The target is a DUF1643 domain-containing protein from Rhodobacterales.

Target sequence: MIIKKFNKDGMHSRAEYSACMKYRYSLSREWSPKAPRVLILLLNPSTANEKSDDPTILRCRKRVSSLGFGSMRICNLFAFSSKNPKNLLIEPEPIGPKNDKTILAACDWLKDGPSEPVVICGWGTNGVILNRGDIVKEILTKNSLNIFCLGLTGNNQPKHPLYVSYAKEIMLWT

Starting minibinder sequence: SEYTGEPDPNSPDFRELKRMHEELDRQYSGRLRAIDAEAAASGSPDAEATRRRKKTAAIAKYFDLQFAAWDDFAAKQQ

Here is the predicted structure of the unmutated complex.
């Protein structure tokens, strides 16, 4: 596991990668360490890293900051990093060998925070690939976490945050 | 990725991208449900293999369309 850190303007960022750099297991931003923590579950990593946001991570950070969170951690159904998520269908091991362990560690991190744990799921319609959406939802539920989303797609998957208005409230996902 | 900025939530281009994404999600969700219904009604020993094959094809098509919509939006921002 390769850990990269970056600090700028009072924000502490951390990312965890495989040795081959093909997998990004987690990405964290911390701007107010005494404020509540949030875990966000997305589909797979794109171009964001410890130093820079992509449009999805930027909108996630602004959304959760406006909700009063001070630390955000991103994990994914699939740790395989690709700008084109169609590559998840081709990659032999798209989940990544340490991904479920990393998600469990993120649950522990969330529970160590100062408030009731909040998990926001936003992996979109493609959570059906390899049944990963259901598997990760079960992991979170077995960890006694309340799971939230920004709405559901027509196939009952949690909507991806890039396309959801900032005005949308998080809702409990049962 | 070349595009790293925050999409302007009031931009006509971004509003159109969101509209296209919602429509693609609706069509795709409908296709996935139809594939599941076909497999449930089949009774064939091949039903699960056919379901997986059809879902893989639908997922690939959806990714192509969604990625193309995003690329078109990103190009307009440059």
């Amino acid at each position: 596991m390769i850990i990269k850190k970056f600090n700028k303007d009072g924000m502490h960022s951390r990312a965890e990668y495989s040795a081959c750099m093909k997998y990004r297991y987690s990405l964290s931003r911390e701007w107010s360490p005494k404020a509540p923590r949030v875990l966000i579950l997305l589909l797979n990593p794109s171009t964001a890293n410890e130093k820079s946001d992509d449009p999805t991570i930027l909108r996630c950070r602004k959304r959760v900051s406006s909700l009063g969170f001070g630390s955000m951690r991103i994990c994914n159904l699939f740790a395989f990093s690709s700008k084109n998520p169609k590559n998840l269908l081709i990659e032999p091991e798209p989940i990544g060998p340490k991904n479920d362990k990393t998600i469990l560690a993120a649950c522990d991190w969330l529970k160590d925070g100062p408030s009731e744990p909040v998990v926001i799921c936003g992996w979109g319609t493609n959570g059906v690939i390899l049944n990963r959406g259901d598997i990760v939802k079960e992991i979170l539920t077995k960890n006694s976490l309340n799971i939230f989303c920004l709405g559901l797609t027509g196939n009952n998957q949690p909507k991806h945050p890039l396309y959801v208005s900032y005005a949308k409230e998080i809702m409990l996902w049962t | 990725s070349e595009y790293t900025g925050e999409p302007d939530p009031n931009s006509p281009d971004f509003r159109e991208l969101k509209r296209m994404h919602e429509e693609l999600d609706r069509q795709y969700s409908g296709r996935l449900r139809a594939i599941d219904a076909e497999a449930a009604a089949s009774g064939s020993p091949d039903a699960e293999a056919t379901r997986r094959r059809k879902k893989t094809a639908a997922i690939a098509k959806y990714f192509d369309l969604q990625f193309a919509a995003w690329d078109d939006f990103a190009a307009k921002q440059q």

All structures and effects on binding described here are computational predictions, not measurements.

The first trial makes the replacements S1E, H21F, D25E and L32A in the starting binder, and computed binding goes down sharply. Beforehand, H21 and D25 on the binder's first helix rest against target Y163 and T125, respectively. L32, on the same helix, only grazes target V128 and N155, and the terminal S1 has no lasting partner. The variant cannot be placed reliably on the target, so its contacts are unknown. Losing the polar ring at position 21 or lengthening the acid at 25 could spoil the fit, but neither is tested alone. The starting design is kept.

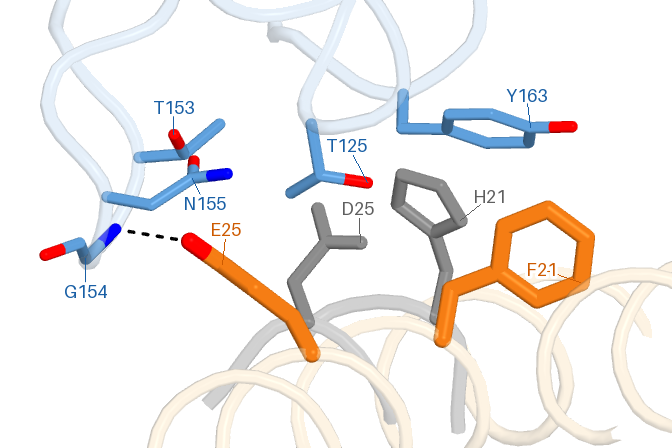
Binder replacements D25E and H21F near target T125, T153, G154, N155 and Y163, with old side chains in gray, new ones in orange and target residues in blue. The close-ups each come from a single predicted structure, whose polar contacts are dashed; the text counts only contacts that most of the models share.

The second trial, A57E on the binder's second helix, is predicted to be tolerated without bringing a gain. Neither alanine nor glutamate makes a persistent contact with the target, which probably explains why the added charge matters so little. The replacement is not retained.

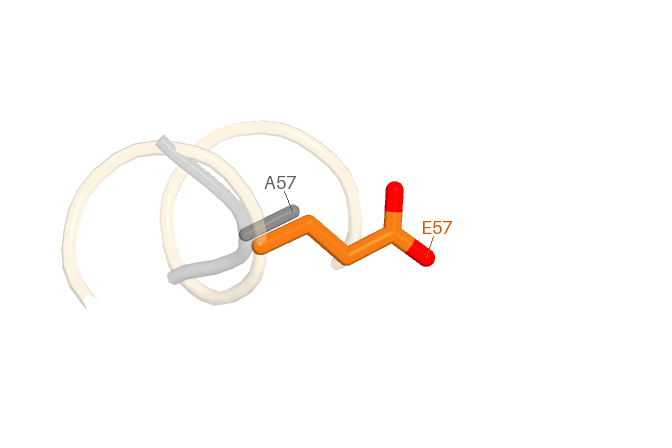
Binder replacement A57E, with no target residue near enough to be drawn.

In the third trial, F67Y on the second helix leaves computed binding about where it was. Both rings lie against target N84, and the added hydroxyl finds no hydrogen bond across the interface. Elsewhere, binder Y28 loses its packing against target N126, at no evident cost. The starting design remains the best design so far.

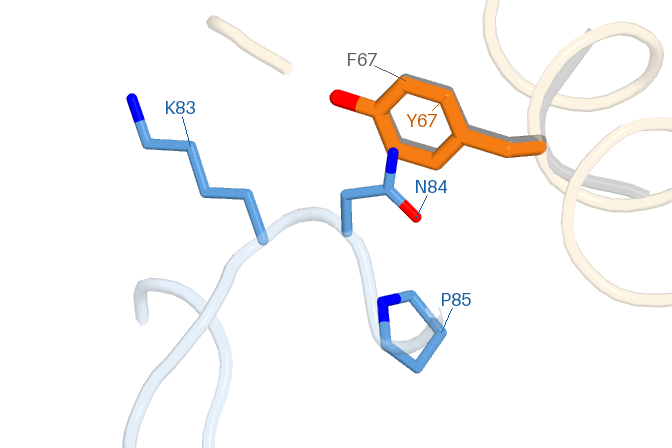
Binder replacement F67Y beside target K83, N84 and P85.

The fourth trial combines E23A, Y28Q and Y62F, and the set is computed to be favorable. On the first helix, Y28 had leaned on target T125 and N126 while hydrogen bonding to the latter; the slimmer glutamine hydrogen bonds to both. On the second helix, position 62 gives up its contact with target N126 on becoming phenylalanine, while position 23 on the first helix stays out of contact throughout. Binder S29 gains a hydrogen bond to the backbone of target G154, and binder Y3 loosens from target P55. An amide that can both donate and accept hydrogen bonds plausibly suits this polar patch, although its share of the gain cannot be separated. All three replacements are carried forward.

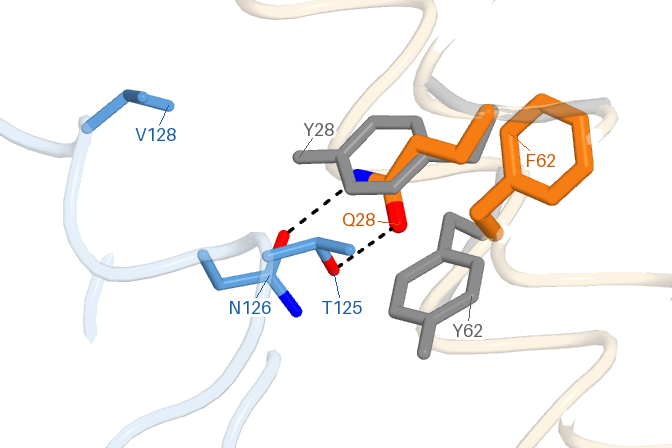
Binder replacements Y28Q and Y62F with target T125, N126 and V128.

The fifth trial introduces F14L alone, which is predicted to be severely damaging. F14, early in the first helix, lies against target R59, whereas leucine holds no stable contact there. Binder P7 also comes away from target P55. An aromatic face can associate with the flat, positively charged end of an arginine, and the shorter, aliphatic leucine presumably cannot supply that interaction. Phenylalanine stays.

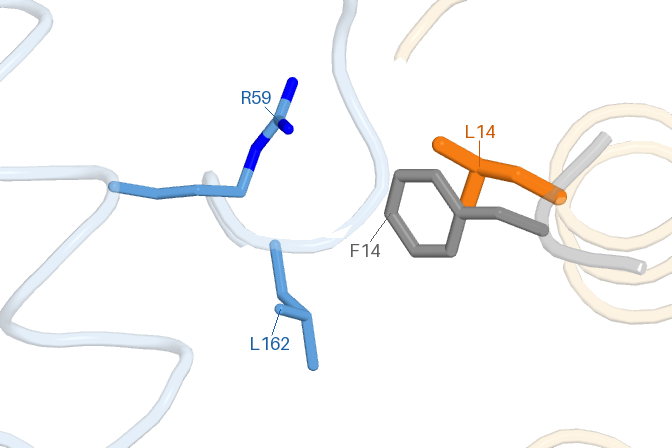
Binder replacement F14L with target R59 and L162.

With E6D, F14Y, F67L and W70Y together, the sixth trial produces no clear change in computed binding. In the binder's opening loop, D6 preserves the salt bridge to target K62 and the hydrogen bond to target Y166, and adds a salt bridge to target R59. Y14 trades packing against that arginine for hydrogen bonds to it and to the backbone of target L162. On the second helix, L67 still meets target N84, while Y70 keeps target L162 but lacks the larger tryptophan's contact with target P55. Binder P7 also leaves P55, and binder S29 loses its bond to target G154. Gains and losses may cancel, and none of the four is adopted.

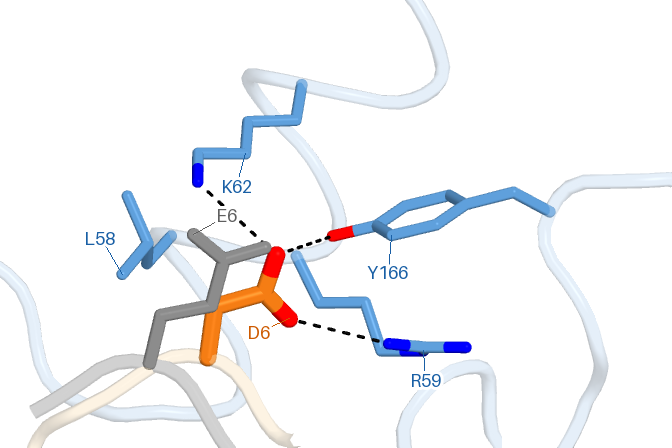
Binder replacement E6D among target L58, R59, K62 and Y166.

The seventh trial brings in E2Q, F14N, D25M and L32N, a combination expected to hurt binding greatly. No dependable arrangement of the complex emerges. In the best design so far, E2 in the opening loop only brushes target K83 and L32 is similarly peripheral, but F14 meets target R59 and D25 sits against target T125 and T153. Given the result for F14L, losing the ring could account for much of the decline, and removing the short acid at 25 may add to it. The variant is discarded.

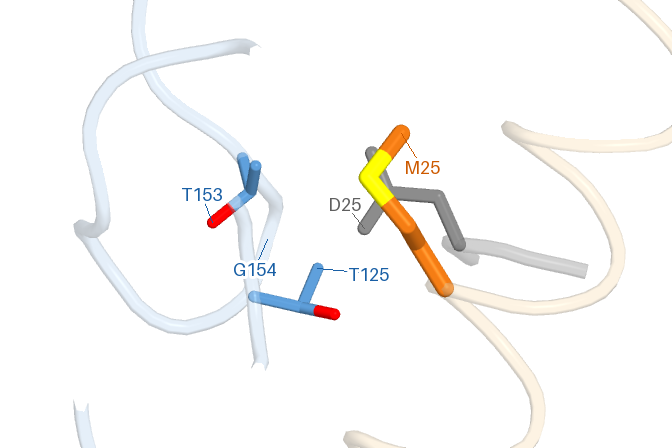
Binder replacement D25M near target T125, T153 and G154.

Y3V, D25A and Q66R make up the eighth trial, and computed binding falls steeply. Before the change, Y3 in the loop lightly touches target P55, Q66 on the second helix skims target T125 and N126, and D25 is the most closely engaged of the three. Afterwards the binder's placement is too uncertain to interpret. Every variant with this problem so far alters D25, which suggests that aspartate matters beside target T125 and T153, though the bulky, charged R66 or the shortened V3 could also be responsible. The set is dropped.

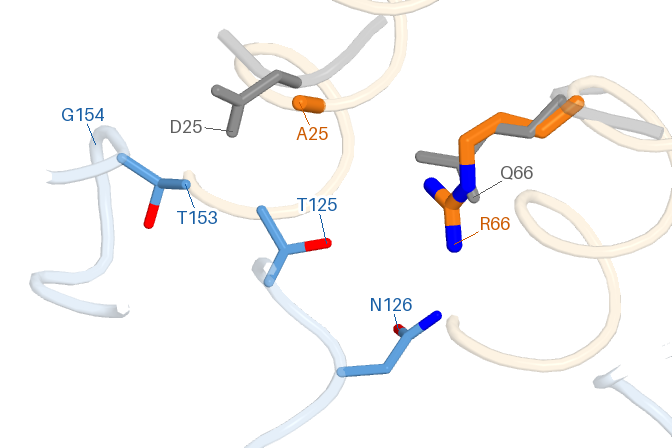
Binder replacements D25A and Q66R with target T125, N126, T153 and G154.

The ninth trial, Q66M alone, is predicted to be advantageous. Where glutamine had hovered at the edge of target T125 and N126, methionine settles against target Y163. A flexible, nonpolar, sulfur-bearing side chain is a good partner for an aromatic ring, and this is the likeliest source of the gain. The surroundings adjust as well: binder D25 gains a hydrogen bond to target T125 as binder Q28 loses its own, and binder I59 and A60 reach target N126 and K86, respectively. Binder L17 parts from target Y163, and binder F63 from target L89. M66 joins the best design so far.

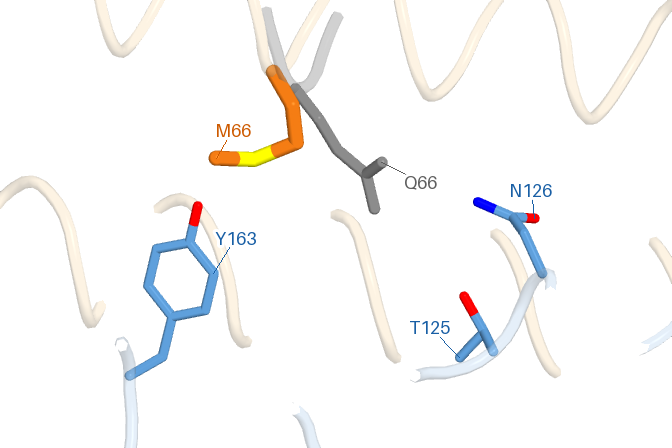
Binder replacement Q66M with target T125, N126 and Y163.

The tenth trial applies P7I, Q28H, K55T and F67E, and computed binding goes up. H28 keeps the hydrogen bond to target N126 and adds packing against target T125, so a small polar ring may offer both kinds of contact at once. In the loop, I7 meets target P55 as proline did. On the second helix, position 55 has no regular partner before or after, and E67 retains only a glancing contact with target N84, where phenylalanine had covered both K83 and N84. Binder R33 comes to rest on target N155, while binder E6 loses its interactions with target L58, K62 and Y166. With so much lost, the contacts do not fully explain the improvement, and no single replacement can be credited. All four are carried forward.

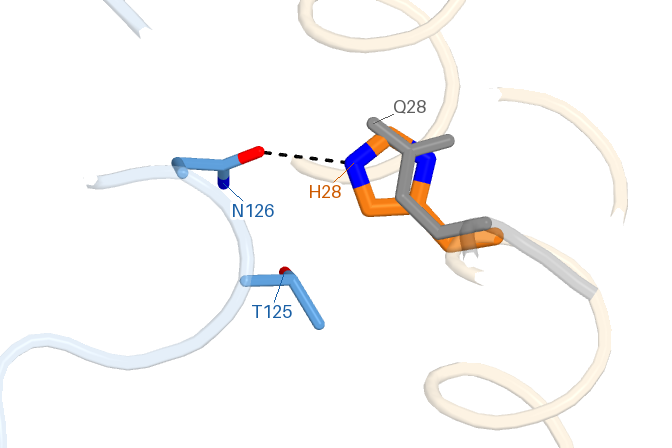
Binder replacement Q28H beside target T125 and N126.

In the eleventh trial, K18R on the first helix is computed to be roughly neutral. Lysine lies along target Y163, with its positive charge near that of target R59. Arginine keeps the Y163 contact, hydrogen bonds to that residue's backbone and extends to target S165. The contacts look richer and do not explain the absence of a gain. K18 is kept.

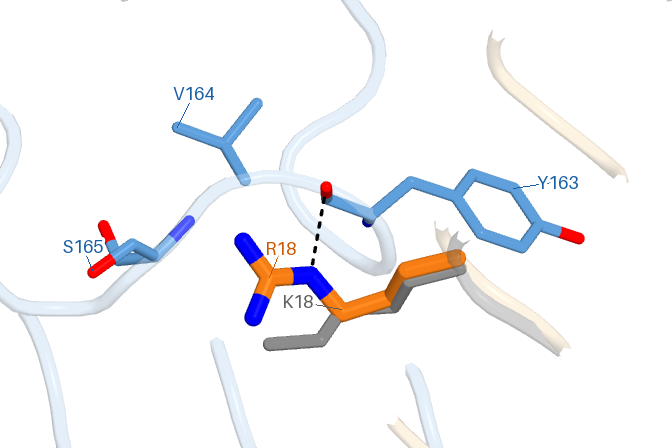
Binder replacement K18R with target Y163, V164 and S165.

The twelfth trial tests I59F on the second helix, and predicted binding hardly moves. Isoleucine fits against target L89, N126 and I129; phenylalanine keeps L89 and I129 and exchanges N126 for V128. Binder D25, S29 and R33 also rearrange their contacts around target T125, G154 and N155. This largely hydrophobic patch seems to accommodate a bigger side chain without rewarding it, and the replacement is set aside.

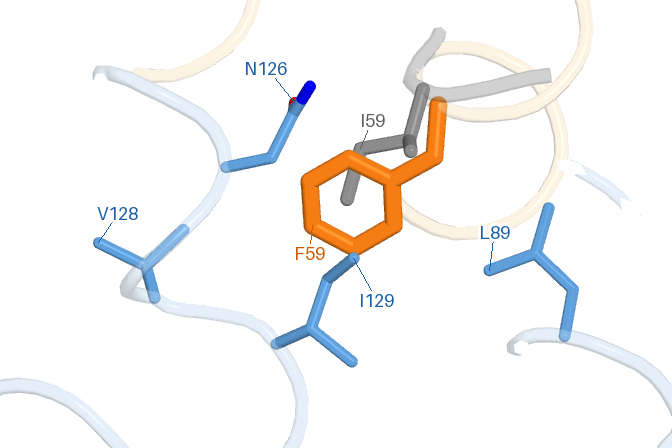
Binder replacement I59F among target L89, N126, V128 and I129.

F63Y, the thirteenth trial, is predicted to be tolerated but no better. Either ring, projecting from the second helix, lies against target P85, K86 and N126, and tyrosine adds a hydrogen bond to N126. That bond may only repay the cost of taking the hydroxyl out of water. The best design so far is unchanged.

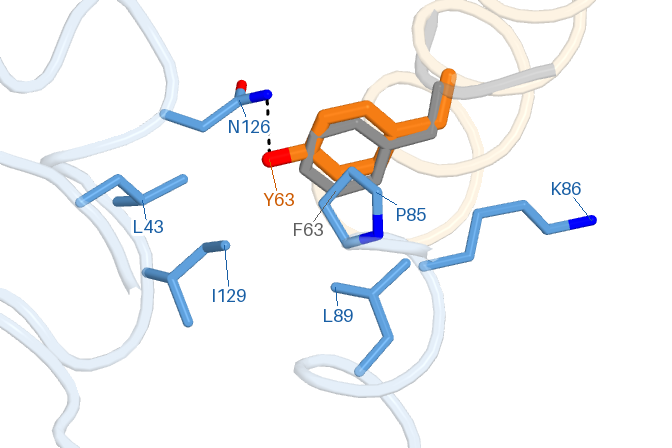
Binder replacement F63Y with target L43, P85, K86, L89, N126 and I129.

The fourteenth trial makes the replacement I59V, and computed binding stays about level. Although smaller, valine reaches the same target residues, L89, N126 and I129. Binder F63 regains target L89, binder S29 engages target N155, and binder K18 is no longer close to target R59. Taken with I59F, this suggests that the exact size of the nonpolar side chain at 59 matters little. Isoleucine is retained.

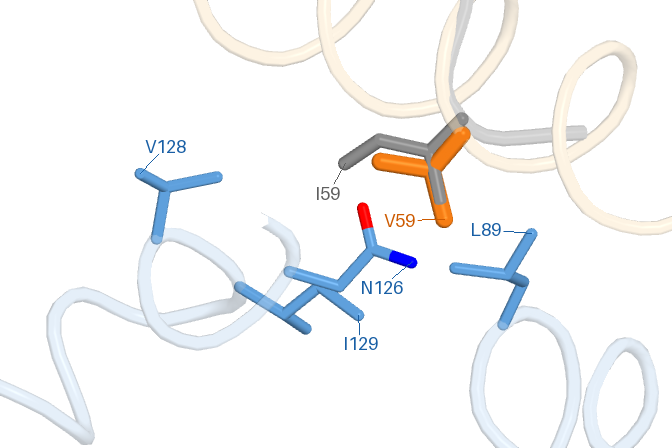
Binder replacement I59V among target L89, N126, V128 and I129.

The fifteenth trial combines S1V, G5F and F14I, and is computed to be unfavorable. The loop positions are marginal: V1 loses serine's faint contacts with target S46 and K83, and F5 grazes target L58 where glycine had grazed target P55. I14 fails to hold target R59, and binder E2 and I7 detach from target K83 and P55, respectively. The resemblance to F14L points to the missing ring, although the loop replacements may contribute. None is kept.

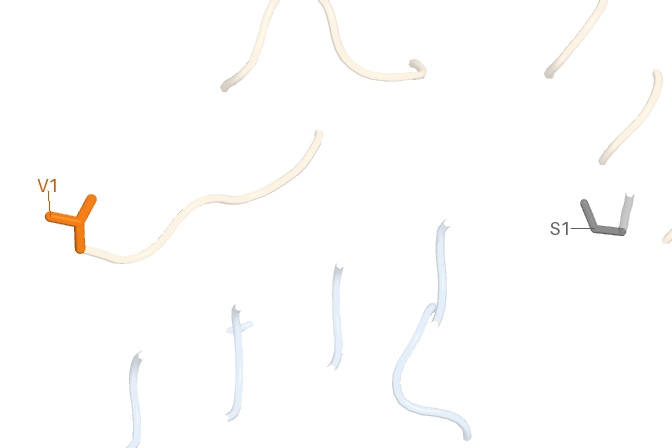
Binder replacement S1V, with the old binder superimposed on the new pose and no target residue near enough to be drawn.

The best design overall is the one from the tenth trial. It differs from the start by P7I, E23A, Y28H, K55T, Y62F, Q66M and F67E, its computed binding is much improved, and its interface is modelled with confidence.

Final sequence: SEYTGEIDPNSPDFRELKRMHEALDRQHSGRLRAIDAEAAASGSPDAEATRRRKTTAAIAKFFDLMEAAWDDFAAKQQ

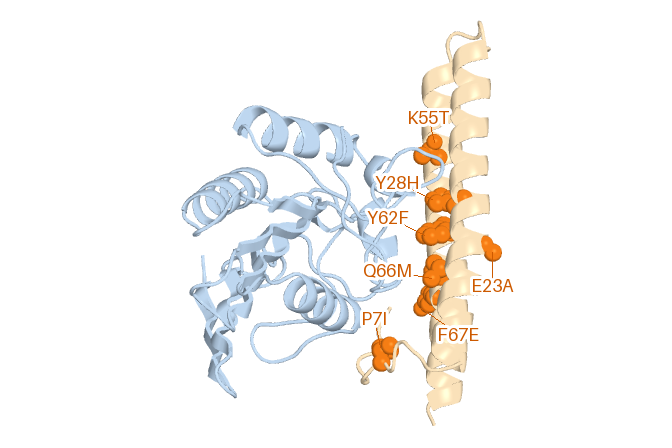
The whole final complex, with the target in pale blue, the binder in pale orange and side chains that differ from the start as orange spheres.

Against this target, the predictions most clearly favor an aromatic ring at binder position 14, facing target R59, and methionine over glutamine at 66, joining binder K18, H21 and W70 around target Y163. They also appear to favor a compact hydrogen-bonding residue at 28, histidine or glutamine, beside target T125 and N126, although that evidence comes from combined replacements. The rest of the modelled interface relies on a nonpolar residue of flexible size at 59 against target L89 and I129, a ring at 63 against target P85, K86 and N126, and the acid D64 paired with target K86. Binder I7 and W70 cover target P55, while binder S29 and R33 meet target G154 and N155. Position 67 appears permissive, and extra hydrogen bonds from 18 or 63 bring no predicted benefit. The predictions argue against removing the ring at 14 and, less certainly because it is never changed alone, against replacing the aspartate at 25.